The target is a bacterial response regulatory domain-containing protein.

Target sequence: MNTILILDDEYVVRQSFADYFEDSLWRVVQAETAEQALDLLETEQPEVAIVDIRLPGIDGDEFIREAISRKKQLAFVICSGSPSYGVPSDLQQQMKVSEHFFRKPVTNFQELEQDALRIMKKSA

Starting minibinder sequence: MEEKRFNFTARLNGREEPYSVTIYDKDSLHRLEIIQIDVPDQVILAVMITEDGDVWVQFKGRALRLDELPPDVREIVEKALAIDEEARQ

Co-folded model of the target and the binder:
Amino acid sequence: MNTILILDDEYVVRQSFADYFEDSLWRVVQAETAEQALDLLETEQPEVAIVDIRLPGIDGDEFIREAISRKKQLAFVICSGSPSYGVPSDLQQQMKVSEHFFRKPVTNFQELEQDALRIMKKSA
Amino acid sequence: MEEKRFNFTARLNGREEPYSVTIYDKDSLHRLEIIQIDVPDQVILAVMITEDGDVWVQFKGRALRLDELPPDVREIVEKALAIDEEARQ
């Protein structure tokens, strides 16, 4: 059973992702802040994270940087609602960070899942 | 836009049921979070409206347009959208 972390501060949006992945037989771990997500990495050991960039406190790209700095063994797929967001060049160079990012509103959850499966196997 | 919260009723499975809608902006997307009140298996709807006016609804792990929703779910969203329009005036 694959384990996915969903990091998103918007309860209903986060729950919609969780509903999709649970229906697809994933174990889902949810976090509403980057700080909470970092704590959960220590106990839940997710294999891939769906990361919202705009978060209260630490942003999602800083979450990714911190997780990599801590040498956590997970892959990342970025979600962003920001029209001006581009994946920073340092994250683009990381083999654990998907080169495909998903703009909100996410309209194709199957495509998101396929990318998550791809990147977690690539980084494994 | 500051977050605004409203209660309303809408029909679900032939019964009037209470809902809460929370309206706010994030990342240039206008958001309506709709949650059924005080039930254990609550209906949850995430509505996102783009700058171009496109409406997307996330419901039970699916992203749907208004015309793709079950009729009673569409009524819930349409009532929330009407509340949103009035709150913006």
């Amino acid at each position: 059973m694959n384990t996915i972390l969903i990091l998103d501060d918007e309860y209903v949006v986060r729950q919609s992702f969780a509903d999709y992945f649970e229906d697809s037989l994933w174990r889902v771990v949810q976090a509403e802040t980057a700080e909470q997500a970092l704590d959960l990495l220590e106990t839940e050991q997710p294999e891939v994270a769906i990361v919202d960039i705009r978060l209260p406190g630490i942003d999602g790209d800083e979450f990714i940087r911190e997780a990599i700095s801590r040498k956590k063994q997970l892959a990342f797929v970025i979600c962003s609602g920001s029209p001006s967001y581009g994946v920073p060049s340092d994250l683009q160079q990381q083999m654990k960070v998907s080169e495909h990012f998903f703009r909100k509103p996410v309209t194709n959850f199957q495509e998101l899942e396929q990318d998550a499966l791809r990147i977690m196997k690539k980084s494994a | 836009m500051e977050e605004k919260r409203f209660n309303f009723t809408a029909r679900l499975n032939g019964r009037e049921e209470p809902y809460s809608v929370t309206i706010y902006d994030k990342d240039s997307l206008h958001r309506l979070e709709i949650i059924q009140i005080d039930v254990p298996d609550q209906v949850i709807l995430a509505v996102m409206i783009t700058e171009d006016g496109d409406v997307w609804v996330q419901f039970k792990g699916r992203a749907l347009r208004l015309d793709e929703l079950p009729p009673d779910v569409r009524e819930i969203v349409e009532k929330a959208l009407a509340i949103d329009e009035e709150a913006r005036q």

All structures and binding effects described here are computed predictions, not experimental measurements.

## Mutant 1: position 60

Q: Is any binding penalty predicted from Lys60Leu, in a binder loop?

A: Yes, a large one. Lys60 only grazes the target's Asp19 and Asp23, yet with leucine the binder cannot be placed reliably. A positive charge near those acids may help, but such faint contacts hardly explain the size of the loss. The starting design remains the running best.

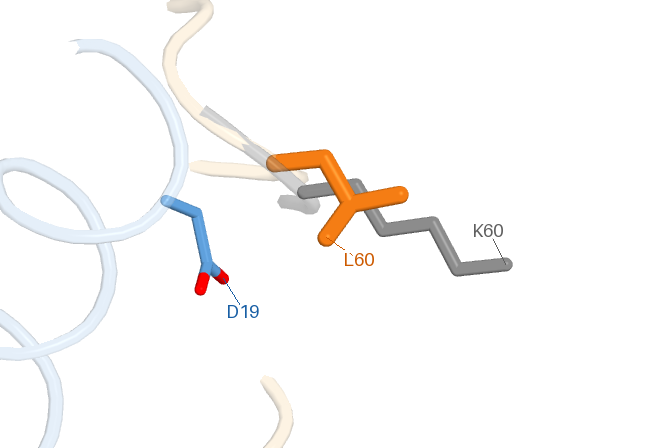
Lys60Leu is overlaid on the earlier pose, with the old side chain gray, the new one orange and target Asp19 blue. Throughout, dashed lines are the polar contacts of just the one model drawn; the description keeps to bonds found in a majority of the models.

## Mutant 2: position 50

Q: Would Thr50Tyr, in the binder's fourth strand, make modelled binding worse or better?

A: Far worse. Thr50 rests against target Pro105, and tyrosine leaves no dependable binding arrangement, perhaps because its ring needs more room than this spot offers. Threonine stays.

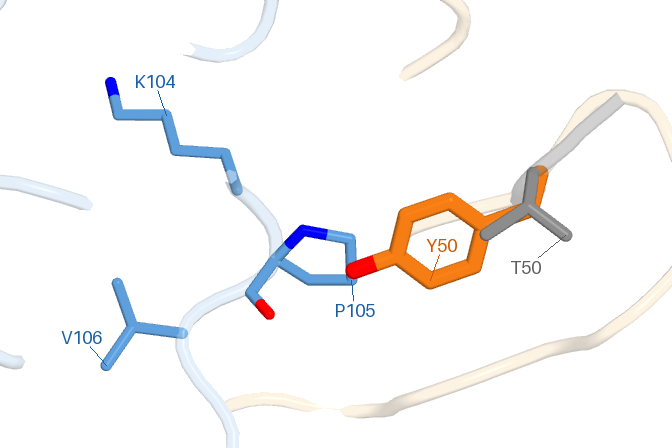
Thr50Tyr is overlaid on the earlier pose beside target Lys104, Pro105 and Val106.

## Mutant 3: position 46

Q: Does the binder gain or lose predicted affinity with Ala46Tyr, also in the fourth strand?

A: It loses a great deal. Alanine's methyl group sits against target Val12 and Val13, whereas the mutant has no convincing docked position. The strand probably lies too close to the target helix to admit a ring. Alanine stays.

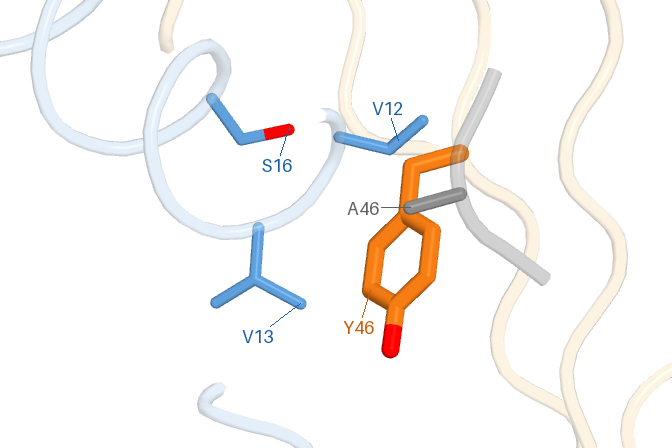
Ala46Tyr is shown with target Val12, Val13 and Ser16.

## Mutant 4: position 48

Q: Would Met48Phe, in the fourth strand, strengthen the binder's predicted grip?

A: Yes, it strengthens modelled binding. Both side chains contact target Val13 and Pro105. With the partners unchanged, the likely advantage is fit: a flat, rigid ring may cover this nonpolar patch better than flexible methionine. This mutant becomes the running best.

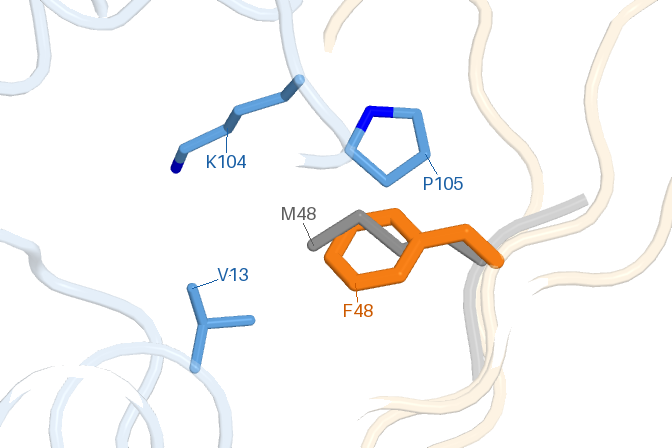
Met48Phe is shown with target Val13, Lys104 and Pro105.

## Mutant 5: position 28

Q: Any computed binding penalty from Ser28Ala, in a binder loop?

A: Essentially none, and no bonus either. Alanine leans on target Pro83 just as serine does, suggesting that the hydroxyl contributes little. The running best keeps serine.

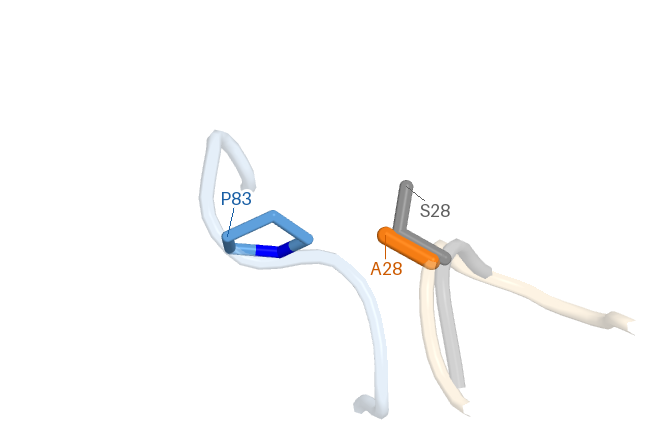
Ser28Ala is shown beside target Pro83.

## Mutant 6: position 44

Q: Would Ile44Met, in the binder's fourth strand, be expected to make binding worse or better?

A: Neither, to any clear degree. Isoleucine touches target Tyr11 and Val12; methionine keeps these contacts and also reaches Gln15. Either hydrophobic side chain seems adequate, and the mutation is not carried forward.

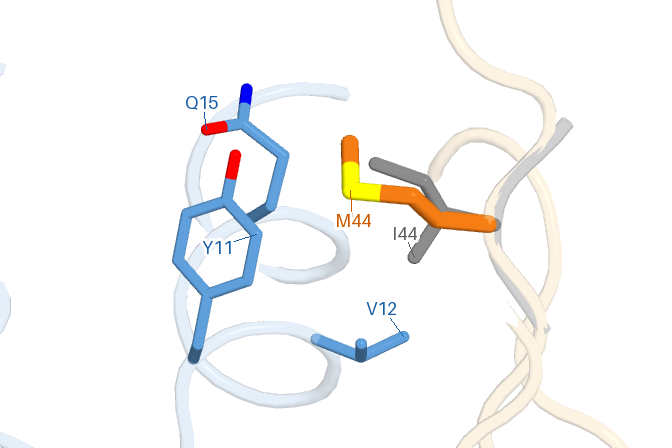
Ile44Met is shown with target Tyr11, Val12 and Gln15.

## Mutant 7: position 85

Q: Does Glu85Arg, in the binder's helix, raise or lower predicted affinity?

A: Neither; it is about the same. Neither side chain makes lasting contact with the target, which probably explains why even a charge reversal matters little. Glutamate stays.

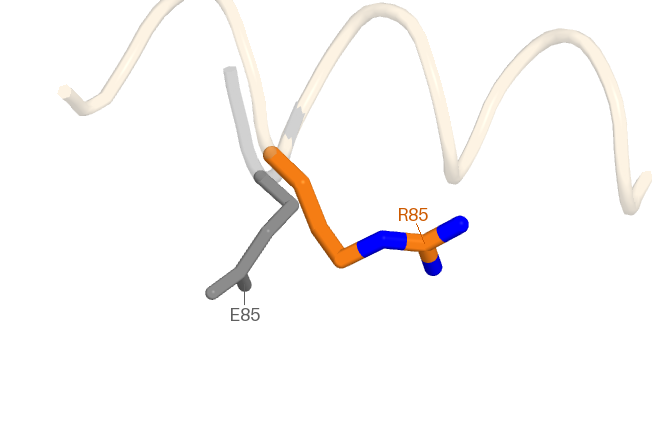
Glu85Arg is shown with no target residue close enough to draw.

## Mutant 8: position 88

Q: Would Arg88Gln, in the same helix, tighten the binder's modelled hold?

A: No, predicted binding stays roughly where it was. Arginine has no persistent target partner, and neutral glutamine finds none. The running best still carries only Met48Phe.

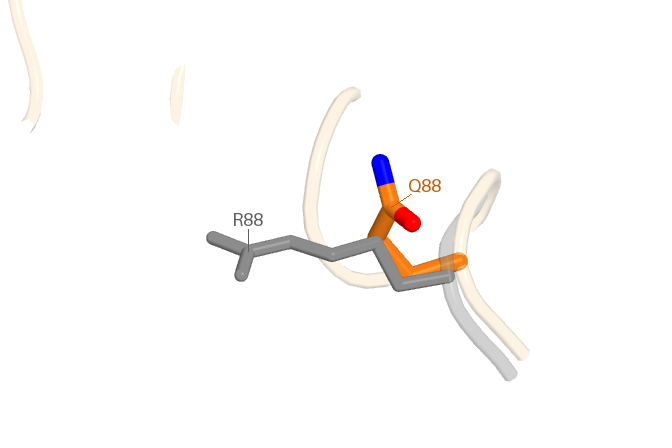
Arg88Gln is shown with no target residue in drawing range.

## Mutant 9: position 48

Q: Is there a predicted binding penalty from Phe48Arg, in the binder's fourth strand?

A: Yes, a severe one. Phenylalanine covers target Val13 and Pro105, but arginine yields no trustworthy complex. This patch accepts methionine and prefers phenylalanine, so the likely problem is burying a charge against nonpolar side chains. Phenylalanine is retained.

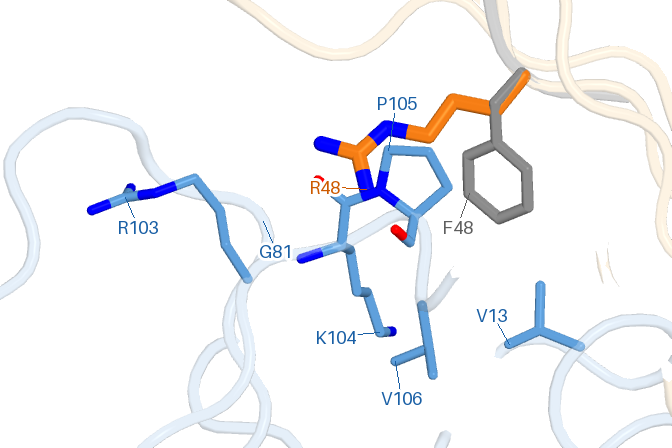
Phe48Arg is overlaid on the earlier pose near target residues including Val13, Arg103, Lys104 and Pro105.

## Mutant 10: position 25

Q: Would Asp25Glu, in the binder's second strand, make computed binding worse or better?

A: Neither appreciably. The acid has no stable target contact at either length. Elsewhere, binder Leu29 loses its contact with target Pro105, apparently at little cost. Aspartate stays.

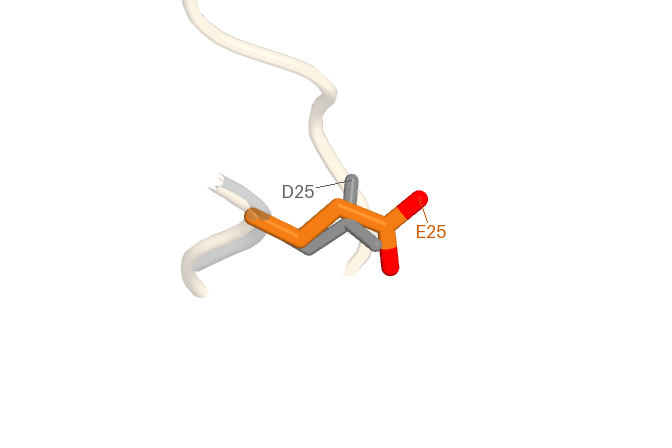
Asp25Glu is shown with no target residue near enough to include.

## Mutant 11: position 33

Q: Is the binder predicted to gain or lose affinity with Glu33Trp, in its third strand?

A: It loses heavily. Glu33 lies against target Val12 and near the like-charged Glu10. Removing that repulsion might seem helpful, but with tryptophan no reliable bound structure emerges. Its bulk may outweigh any electrostatic relief. Glutamate stays.

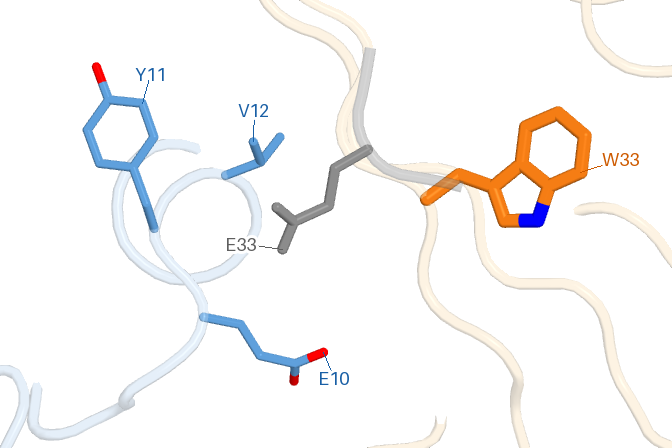
Glu33Trp is overlaid on the earlier pose beside target Glu10, Tyr11 and Val12.

## Mutant 12: position 26

Q: Would Lys26Val, in the second strand, strengthen the binder's predicted grip?

A: No, it greatly weakens the modelled grip. Lys26 forms salt bridges with target Asp9, Glu10 and Asp52, and lies along target Arg54, hydrogen-bonding to its backbone. Short, uncharged valine merely brushes Glu10. This acidic cluster appears to need lysine's reach and charge, and the running best keeps it.

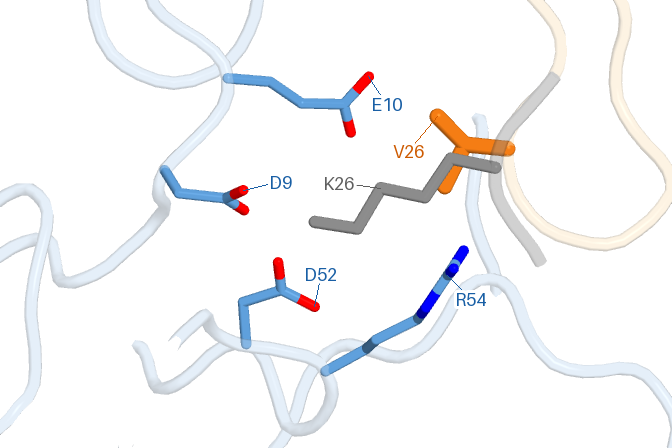
Lys26Val is shown with target Asp9, Glu10, Asp52 and Arg54.

## Mutant 13: position 58

Q: Any predicted binding penalty from Gln58Tyr, in the binder's fifth strand?

A: None; it's a bonus. Glutamine hydrogen-bonds to the backbone of target Val106 and touches Phe109. Tyrosine preserves these interactions while also nestling against target Val13, Ser16, Pro105 and Val106, and binder Ala63 gains contact with target Phe109. The ring probably helps by filling a largely nonpolar hollow without sacrificing the hydrogen bond. Gln58Tyr joins Met48Phe in the running best.

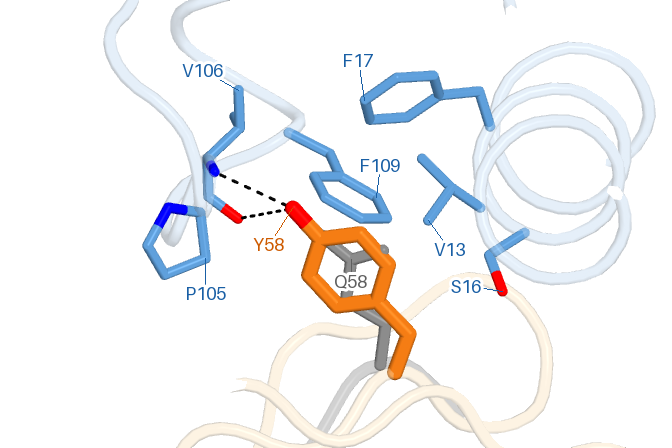
Gln58Tyr is shown with target Val13, Ser16, Phe17, Pro105, Val106 and Phe109.

## Mutant 14: position 3

Q: Would Glu3Lys, in a loop near the binder's N-terminus, make modelled binding worse or better?

A: Neither; it stays about level. The position makes no sustained contact with the target whether negative or positive. The mutation is set aside.

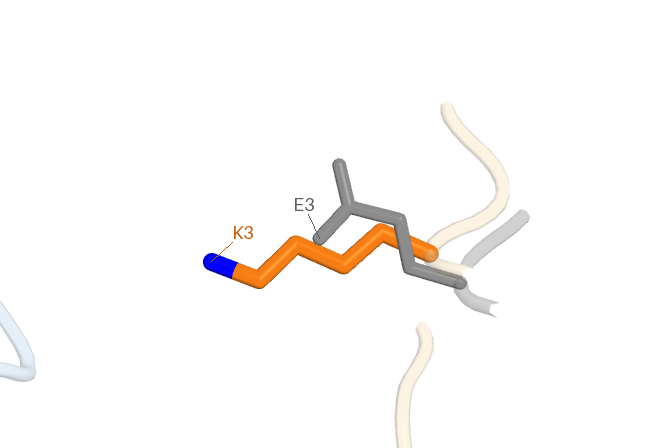
Glu3Lys is shown with no target residue close enough to appear.

## Mutant 15: position 31

Q: Does the binder gain or lose computed affinity with Arg31Tyr, in its third strand?

A: It loses affinity. Arginine forms a salt bridge with target Glu10, despite lying near the target's positive Lys104. Tyrosine touches and hydrogen-bonds to Glu10 but cannot pair charges with it. Binder Tyr24 also loses its hydrogen bond and packing with Glu10, and binder Lys26 loses its salt bridge to target Asp52. The cost may therefore reflect a disturbed polar network. Arginine stays.

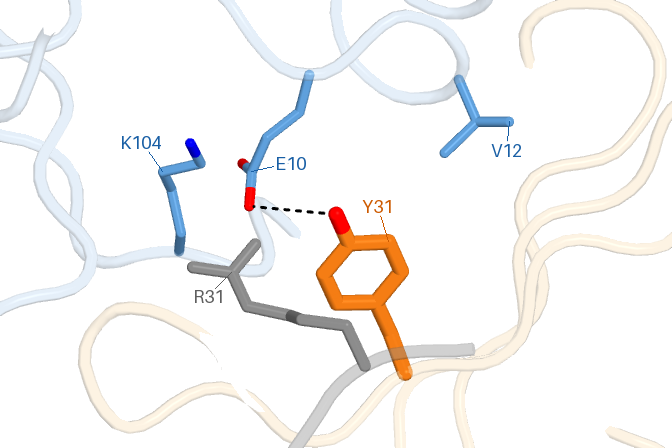
Arg31Tyr is shown with target Glu10, Val12 and Lys104.

## Mutant 16: position 19

Q: Would Tyr19Trp, in the second strand, be expected to strengthen the binder's hold?

A: No, predicted binding is roughly unchanged. Neither aromatic side chain engages the target consistently, so the larger ring seems to have nothing to add. Tyrosine stays.

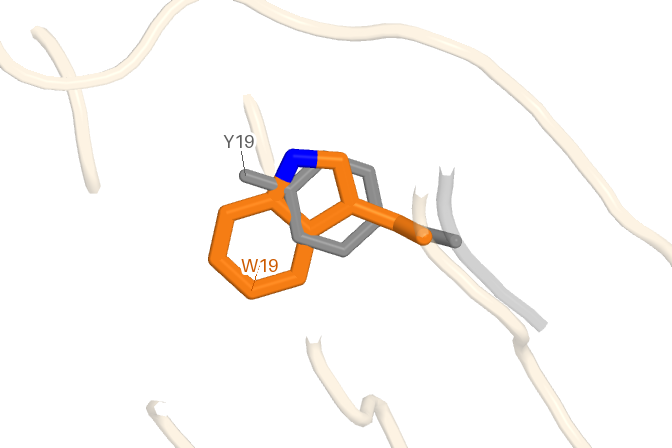
Tyr19Trp is shown with no target residue near enough to draw.

## What the predictions favor

The best design overall carries Met48Phe/Gln58Tyr. It is predicted to bind far better than the starting design, and its interface is modelled with confidence.

Final sequence: MEEKRFNFTARLNGREEPYSVTIYDKDSLHRLEIIQIDVPDQVILAVFITEDGDVWVYFKGRALRLDELPPDVREIVEKALAIDEEARQ

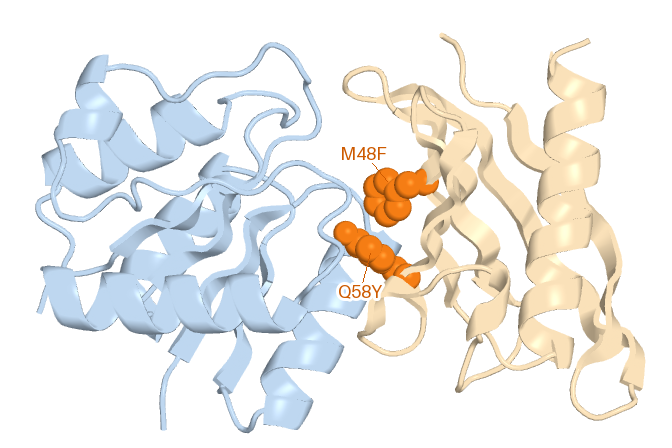
The whole final complex shows the target in pale blue and the binder in pale orange, with the Met48Phe/Gln58Tyr side chains as orange spheres.

The predictions favor aromatic side chains over the target's nonpolar surface around Val13, Pro105 and Phe109: phenylalanine at binder position 48, and tyrosine at 58, where it also hydrogen-bonds to the target backbone. At the target's acidic Asp9, Glu10 and Asp52, they favor long, positive side chains, supplied by binder Lys26 and Arg31, with Tyr24 adding a hydrogen bond.

Around these anchors, the models favor keeping the binder's small Ala46 and Thr50, along with Glu33 and, for less clear reasons, Lys60. Binder position 44 accepts isoleucine or methionine, and 28 accepts serine or alanine, while the mutations away from the interface change little. The predictions argue against bulky rings at binder positions 33, 46 and 50, arginine at 48, and giving up the positive residues at 26, 31 and 60.